# Mutating an antibody Fv against an Oscillospiraceae acylphosphatase

The starting design is an antibody Fv that sits across the loops, strand residues and one helix of an acylphosphatase from Oscillospiraceae.

Starting design: VH: QVQLQQSGPRLVRPSQTLSLTCAISGDSISSTTAAWSWIRQSPSRGLEWLGRTFLKSSWKNDYAVSVKSRITVNPDTSRNQFTLQLNSVTPEDTALYYCAREPLDDDNIEDYYWGQGTLVTVSS VL: QSALTQPASVSGSPGQSITISCTGTSSDVRTIELVTWYQQHPDKAPKVLLYYATKRPSGVSSRFSGSKSGNTASLTISGLQAEDQADYHCSSDPFDSEPVFGGGTKLTVL

Target: MEITGKGETPVAKKMRLYLLAEGYVQGVGFRYYVSYTARGLGLTGWVRNREDGAVDMEVQGAPDAVEAFTAAVRRGSHYSEVQNLTVQKLDPIEEYGFRTLN

Predicted starting complex, target first:
Amino acid sequence: MEITGKGETPVAKKMRLYLLAEGYVQGVGFRYYVSYTARGLGLTGWVRNREDGAVDMEVQGAPDAVEAFTAAVRRGSHYSEVQNLTVQKLDPIEEYGFRTLN
Amino acid sequence: QVQLQQSGPRLVRPSQTLSLTCAISGDSISSTTAAWSWIRQSPSRGLEWLGRTFLKSSWKNDYAVSVKSRITVNPDTSRNQFTLQLNSVTPEDTALYYCAREPLDDDNIEDYYWGQGTLVTVSS
Amino acid sequence: QSALTQPASVSGSPGQSITISCTGTSSDVRTIELVTWYQQHPDKAPKVLLYYATKRPSGVSSRFSGSKSGNTASLTISGLQAEDQADYHCSSDPFDSEPVFGGGTKLTVL
Repeated sequence: MEITGKGETPVAKKMRLYLLAEGYVQGVGFRYYVSYTARGLGLTGWVRNREDGAVDMEVQGAPDAVEAFTAAVRRGSHYSEVQNLTVQKLDPIEEYGFRTLN
Repeated sequence: QVQLQQSGPRLVRPSQTLSLTCAISGDSISSTTAAWSWIRQSPSRGLEWLGRTFLKSSWKNDYAVSVKSRITVNPDTSRNQFTLQLNSVTPEDTALYYCAREPLDDDNIEDYYWGQGTLVTVSS
Repeated sequence: QSALTQPASVSGSPGQSITISCTGTSSDVRTIELVTWYQQHPDKAPKVLLYYATKRPSGVSSRFSGSKSGNTASLTISGLQAEDQADYHCSSDPFDSEPVFGGGTKLTVL
């Protein structure tokens, strides 16, 4: 991967997504599953429980890793049930690590 | 506080069905943040997870590959209990059987609860 | 095969530190991150000591600590006491396979 201010290579660039997972996703170890998956794929971002019962997150990294992450979130862990997953593309930012916010 | 009380026969003949019951007090079997499991322990194989049942939009079951063809774990919501049925037993199924409540949220890891254990002997 | 291997026994004297290993036999080294450690006294059900390899529930003594390296999780008991004499089990509940237990380790306090 090449990072430059000019003359960019199209081979690899960062992708950032916002995801909102709804269903049986709180109180079932889902945030840990999300964090575990993101770290295994080398992604940065965050995950949190929302007051409305959903779990939302932002994830950033290589496009194929972000796509693999999204597929893993849609499948969920064996104790969770993701009934709906909303995906929104975001602009990448400078970021280190993956954090559980709550 | 949550308690798990086991019941069932302690002697079962080879080829018969082993049946155990785990009654829950202090919590509901329909909790969506817990799983209800059977684990057994023998001197030759140590601790061995057998299977579980848990509720999301519908009841789900997971079974260990080693017993999958012979095992059923059923919730009974009207009696707030769950059962183990293991068909076609052999002397190798002789073990101390535990039921357990597994909290699914790591913030409540202290809320693991185990039944008292039932030693089941499979012998003619 | 996703078996977890533990030593059959370990021993130590009061006041010493001892370590019990739990080694995965599969190629998935991340299975070790999901290790739970249990203490089991005679005629008692197992009790959780550590989860996610290194985290300690409230109410568990800080003498119990966990670590992981490569395909091995380790339980360390510092300041060994007579009441620590028990069986110790590791388990893993990987997200894509069934839960597994190690063979167990008998700790003798001399």

All structures and binding changes here are computed, not measured in a laboratory. Numbering is sequential along each chain; binder residues are marked VH or VL, and unmarked residues are the target's.

VH covers Y24, the G27–G29 loop and E81, while VL lies along the helix bearing Y32, Y36 and R39. Both chains meet at H78 and Y79.

## Round 1: VH D105S

Where VH D105S is made, predicted affinity slips. Serine keeps this CDR-H3 position's packing and backbone hydrogen bond with G27, so the contacts leave the drop unexplained.

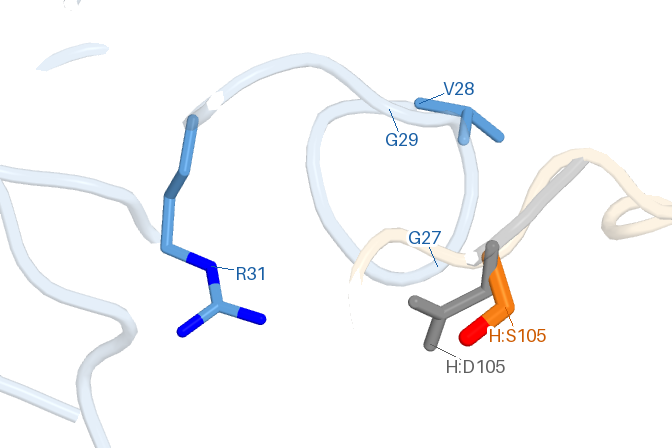
VH D105S beside G27, G29 and R31, with the old side chain gray, the new one orange and target residues blue. These views use one predicted model apiece and draw its polar contacts as dashes; the text goes by what most predictions agree on, which may be fewer bonds.

## Round 2: VH R52M, VH D105T and VL L34M

The variant with VH R52M, VH D105T and VL L34M has weaker modelled binding than the best design so far. All three positions keep their packing, but VH M52 cannot reproduce arginine's hydrogen bond to Y79, and VL E33 loses its salt bridge with R39. No single mutation can be blamed.

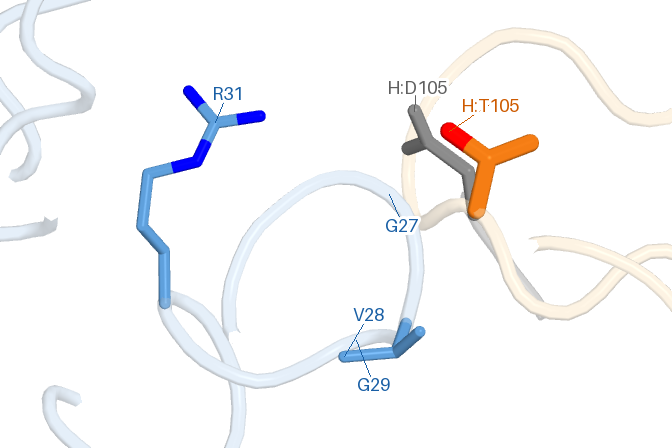
VH D105T beside G27, G29 and R31.

## Round 3: VL L34Y

For VL L34Y, computed binding is lower. Tyrosine rests against Y32 as leucine does, but the VL E33 bridge to R39 and the VL F95 contacts with S77 and H78 disappear. Its bulk may displace neighbouring loops, although VH D62 gains a hold on H78.

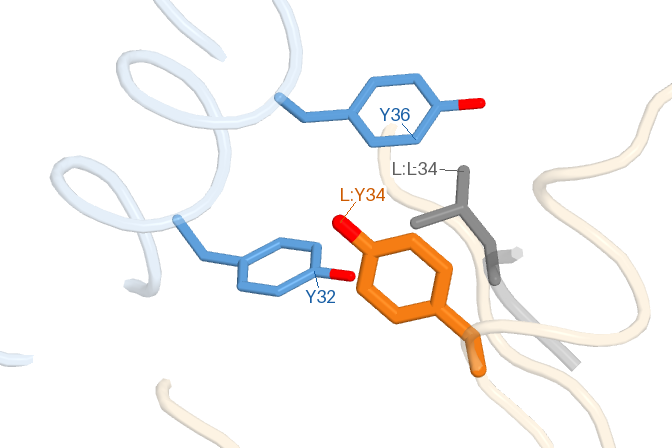
VL L34Y beside Y32 and Y36.

## Round 4: VH R52F, VH L104Y and VL R30K

With VH R52F, VH L104Y and VL R30K, affinity appears lower in the prediction. The latter two preserve their contacts, whereas phenylalanine touches Y79 without hydrogen bonding. VH K56 also loses its bond to the Y79 backbone, so poorer polar pairing there may contribute.

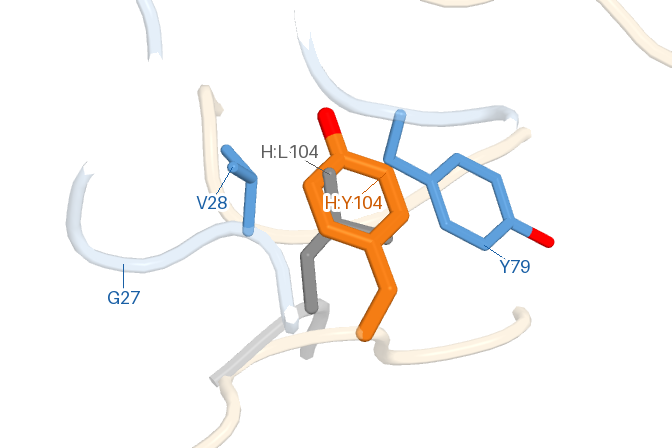
VH L104Y beside G27, V28 and Y79.

## Round 5: VL F95L

Where VL F95L is made, predicted affinity falls sharply. The CDR-L3 phenylalanine spans Y32, Y33, Y36 and S77; leucine reaches only Y33, though a backbone bond to H78 remains. This tyrosine-rich surface probably suits a broad aromatic ring.

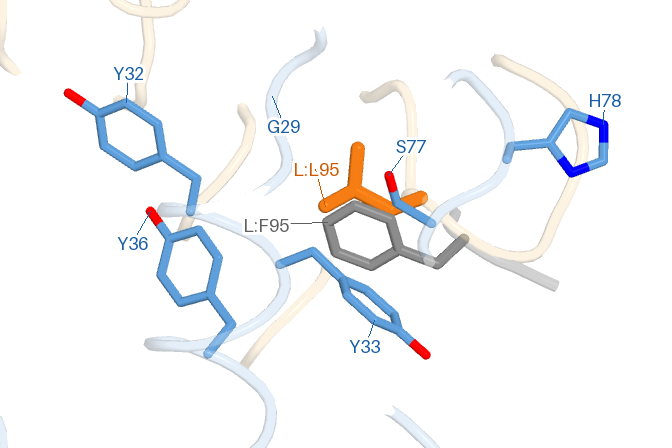
VL F95L beside Y32, Y33, Y36, S77 and H78.

## Round 6: VH K56Y

The VH K56Y variant is predicted to bind far more weakly. In CDR-H2, lysine lies against Y24 and E81 and hydrogen bonds to the Y79 backbone. The variant cannot be placed reliably, so its contacts are unknown, but a rigid ring may fit poorly here.

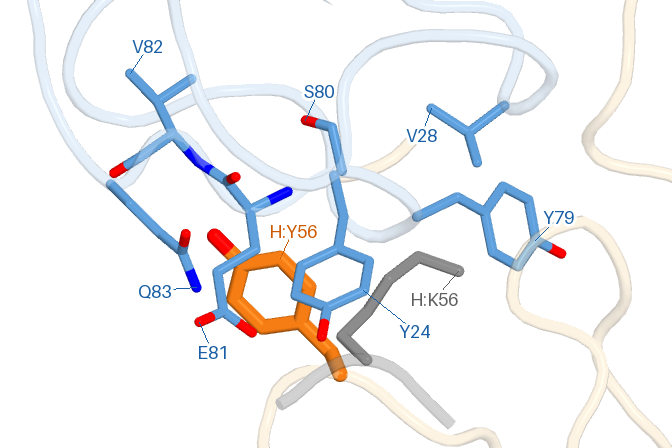
VH K56Y, laid onto the earlier design's pose, beside Y24, Y79 and E81.

## Round 7: VH T33S

For VH T33S, expected binding is lower. The CDR-H1 threonine nestles against G27, which serine only grazes. The missing methyl group probably helps fill the space beside this glycine.

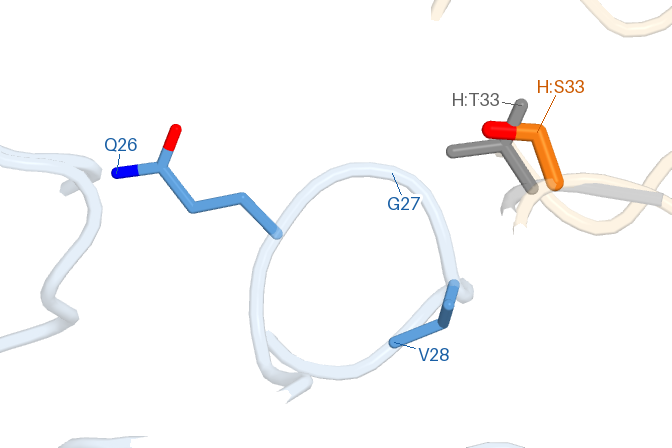
VH T33S beside Q26, G27 and V28.

## Round 8: VH K56I

The VH K56I variant seemingly has lower modelled affinity than the best design so far. Isoleucine touches Y79 and E81 but gives up Y24 and the bond to the Y79 backbone, while VH S57 loses its backbone bond to E81. This suggests that the site rewards length and a hydrogen bond donor.

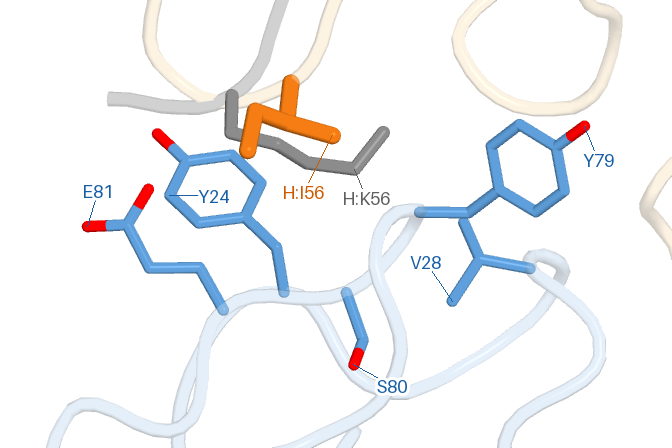
VH K56I beside Y24, Y79 and E81.

## Round 9: VH K56R, VH D105S and VL V35I

Where VH K56R, VH D105S and VL V35I are made together, predicted affinity climbs. This variant replaces the starting design as the best design so far, carrying all three forward.

Arginine keeps lysine's contacts and adds a backbone hydrogen bond with Y24. Nearby, VH K60 forms a salt bridge with E81, VH T33 reaches V28 and VH A35 meets Y79. VH S105 leaves G27 and only brushes G29, and VL I35, like valine, makes no lasting contact. Losses include the hydrogen bonds from VH L104 to G29 and VL E33 to Y32. Arginine is a plausible contributor, but no variant isolates it.

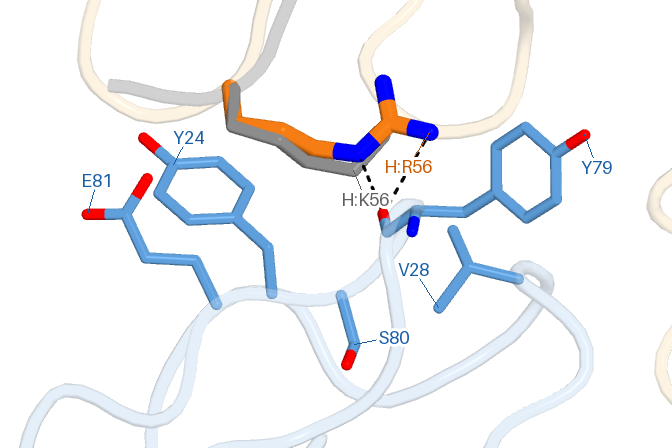
VH K56R beside Y24, Y79 and E81.

## Round 10: VH N108G

The VH N108G variant has stronger computed binding than the best design so far, and the mutation is kept. Neither residue contacts the target consistently, but VH R52 gains a hydrogen bond to H78, VL E33 regains its bond to Y32, and VL D93 settles against Y79. Glycine's flexibility may let CDR-H3 and its neighbours seat better.

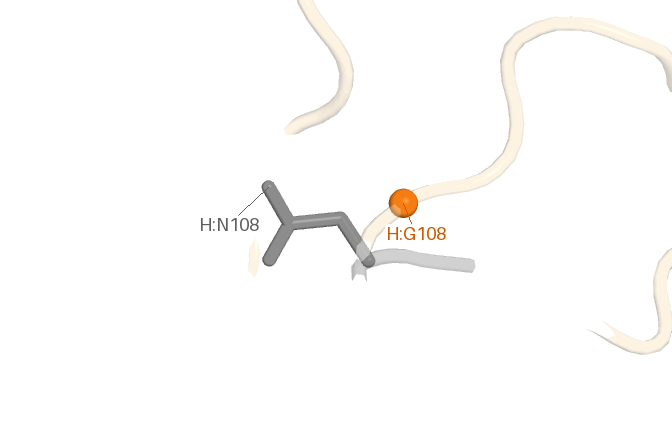
VH N108G, with no target residue near enough to draw.

## Round 11: VL P57L

For VL P57L, predicted binding is lower. Neither proline nor leucine engages the target steadily from this CDR-L2 position, and the contacts offer no explanation.

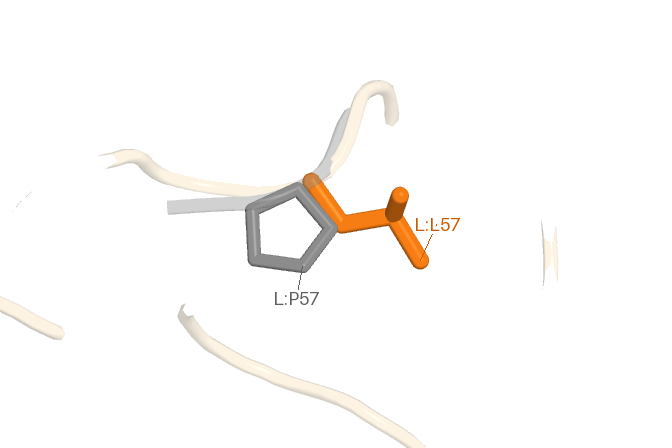
VL P57L, with no target residue near enough to draw.

## Round 12: VH R52F, VH R56V and VL R30I

With VH R52F, VH R56V and VL R30I, modelled affinity appears far lower. Phenylalanine forfeits hydrogen bonds to H78 and Y79. Valine touches Y24 and S80 but loses E81 and both hydrogen bonds, and the VH K60 bridge to E81 breaks. VL I30 still holds Y36. The loss of CDR-H2's polar network is the likely cause, though the mutations' effects cannot be separated.

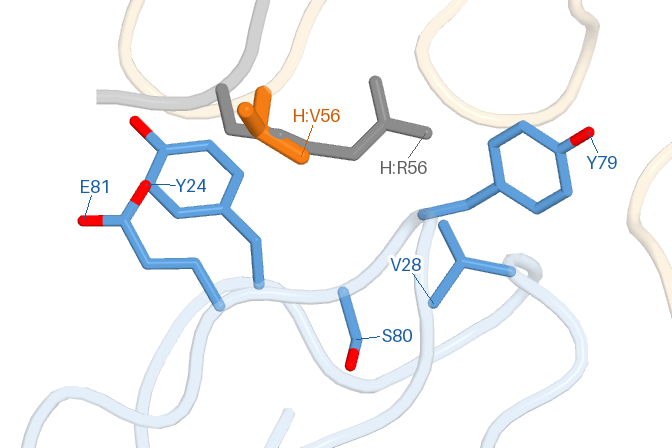
VH R56V beside Y24, Y79, S80 and E81.

## Round 13: VL E33G

Where VL E33G is made, expected affinity slips. The CDR-L1 glutamate bonds to Y32, leans on Y36 and pairs with R39; glycine offers only a backbone bond to Y32. A long acidic side chain appears to suit this helix face.

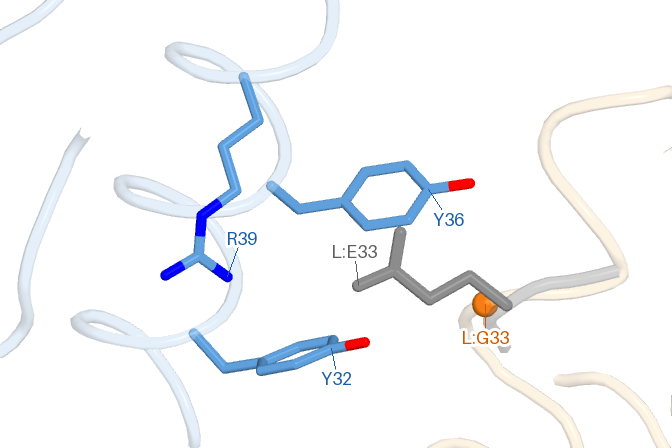
VL E33G beside Y32, Y36 and R39.

## Round 14: VH E102I, VH L104T and VL F95S

The variant combining VH E102I, VH L104T and VL F95S has weaker predicted binding. Isoleucine loses glutamate's hydrogen bond and packing with Y79, threonine keeps Y79 but releases V28 and G29, and serine no longer reaches Y36. New VH D106 contacts with G27 and V28 apparently do not offset these combined losses.

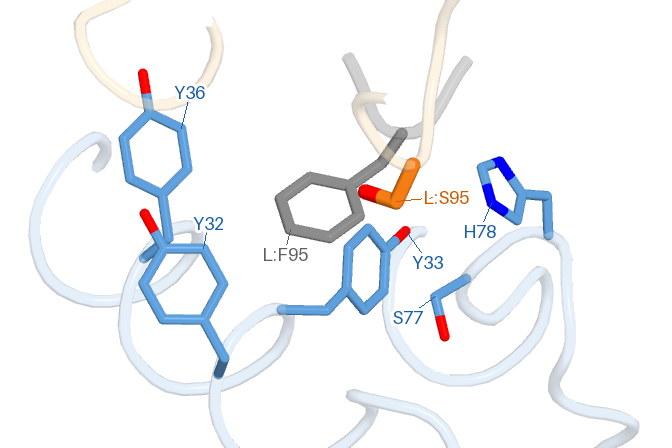
VL F95S beside Y33, Y36, S77 and H78.

## Round 15: VL T31Y

For VL T31Y, computed binding is lower. Threonine only skims Y36, and tyrosine finds no stable partner. VL L34 also loses its contact with Y36, so the larger residue may disturb CDR-L1.

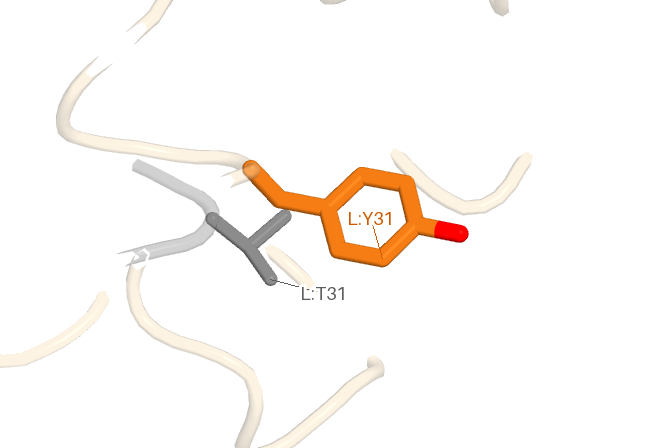
VL T31Y, with the old binder laid onto the new pose and no target residue near enough to draw.

## The final design and what the target favors

The best design overall comes from round 10 and carries VH K56R, VH D105S, VH N108G and VL V35I. Its interface is confidently modelled, and its predicted binding is far stronger than that of the starting design.

Final design: VH: QVQLQQSGPRLVRPSQTLSLTCAISGDSISSTTAAWSWIRQSPSRGLEWLGRTFLRSSWKNDYAVSVKSRITVNPDTSRNQFTLQLNSVTPEDTALYYCAREPLSDDGIEDYYWGQGTLVTVSS VL: QSALTQPASVSGSPGQSITISCTGTSSDVRTIELITWYQQHPDKAPKVLLYYATKRPSGVSSRFSGSKSGNTASLTISGLQAEDQADYHCSSDPFDSEPVFGGGTKLTVL

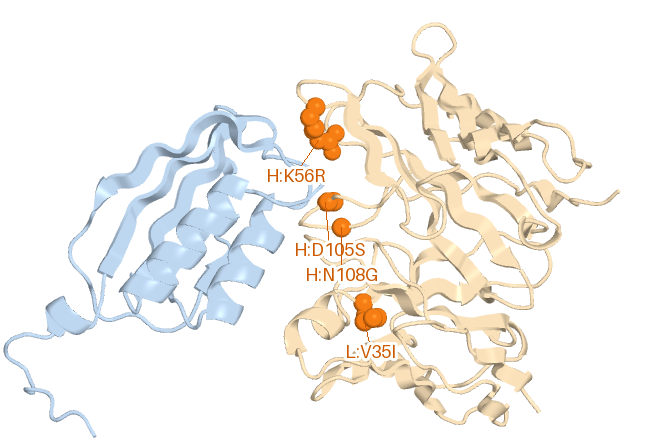
The final complex, with the target pale blue, the binder pale orange and side chains that differ from the start as orange spheres.

The predictions favor long hydrogen bond donors facing Y24, H78, Y79 and E81: arginine at VH 52 and VH 56, supported by VH K60. Around Y79, acidic VH E102 and VL D93 supply further hydrogen bonds, and VH L104 adds hydrophobic packing. Beside G27, threonine is preferred to serine at VH 33.

Along the helix, they favor an aromatic ring at VL 95 against Y33 and Y36, and glutamate at VL 33 opposite R39. VH D106 and VH D107 pair with R31, though neither is tested by mutation. Away from direct contact, glycine is favored at VH 108 and proline at VL 57.

The predictions disfavor tyrosine or branched hydrophobic residues at VH 56, smaller side chains at VL 33 or VL 95, and tyrosine at VL 31 or VL 34. Hydrophobic replacements at VH 52 also fare poorly, although they are tried only alongside other mutations.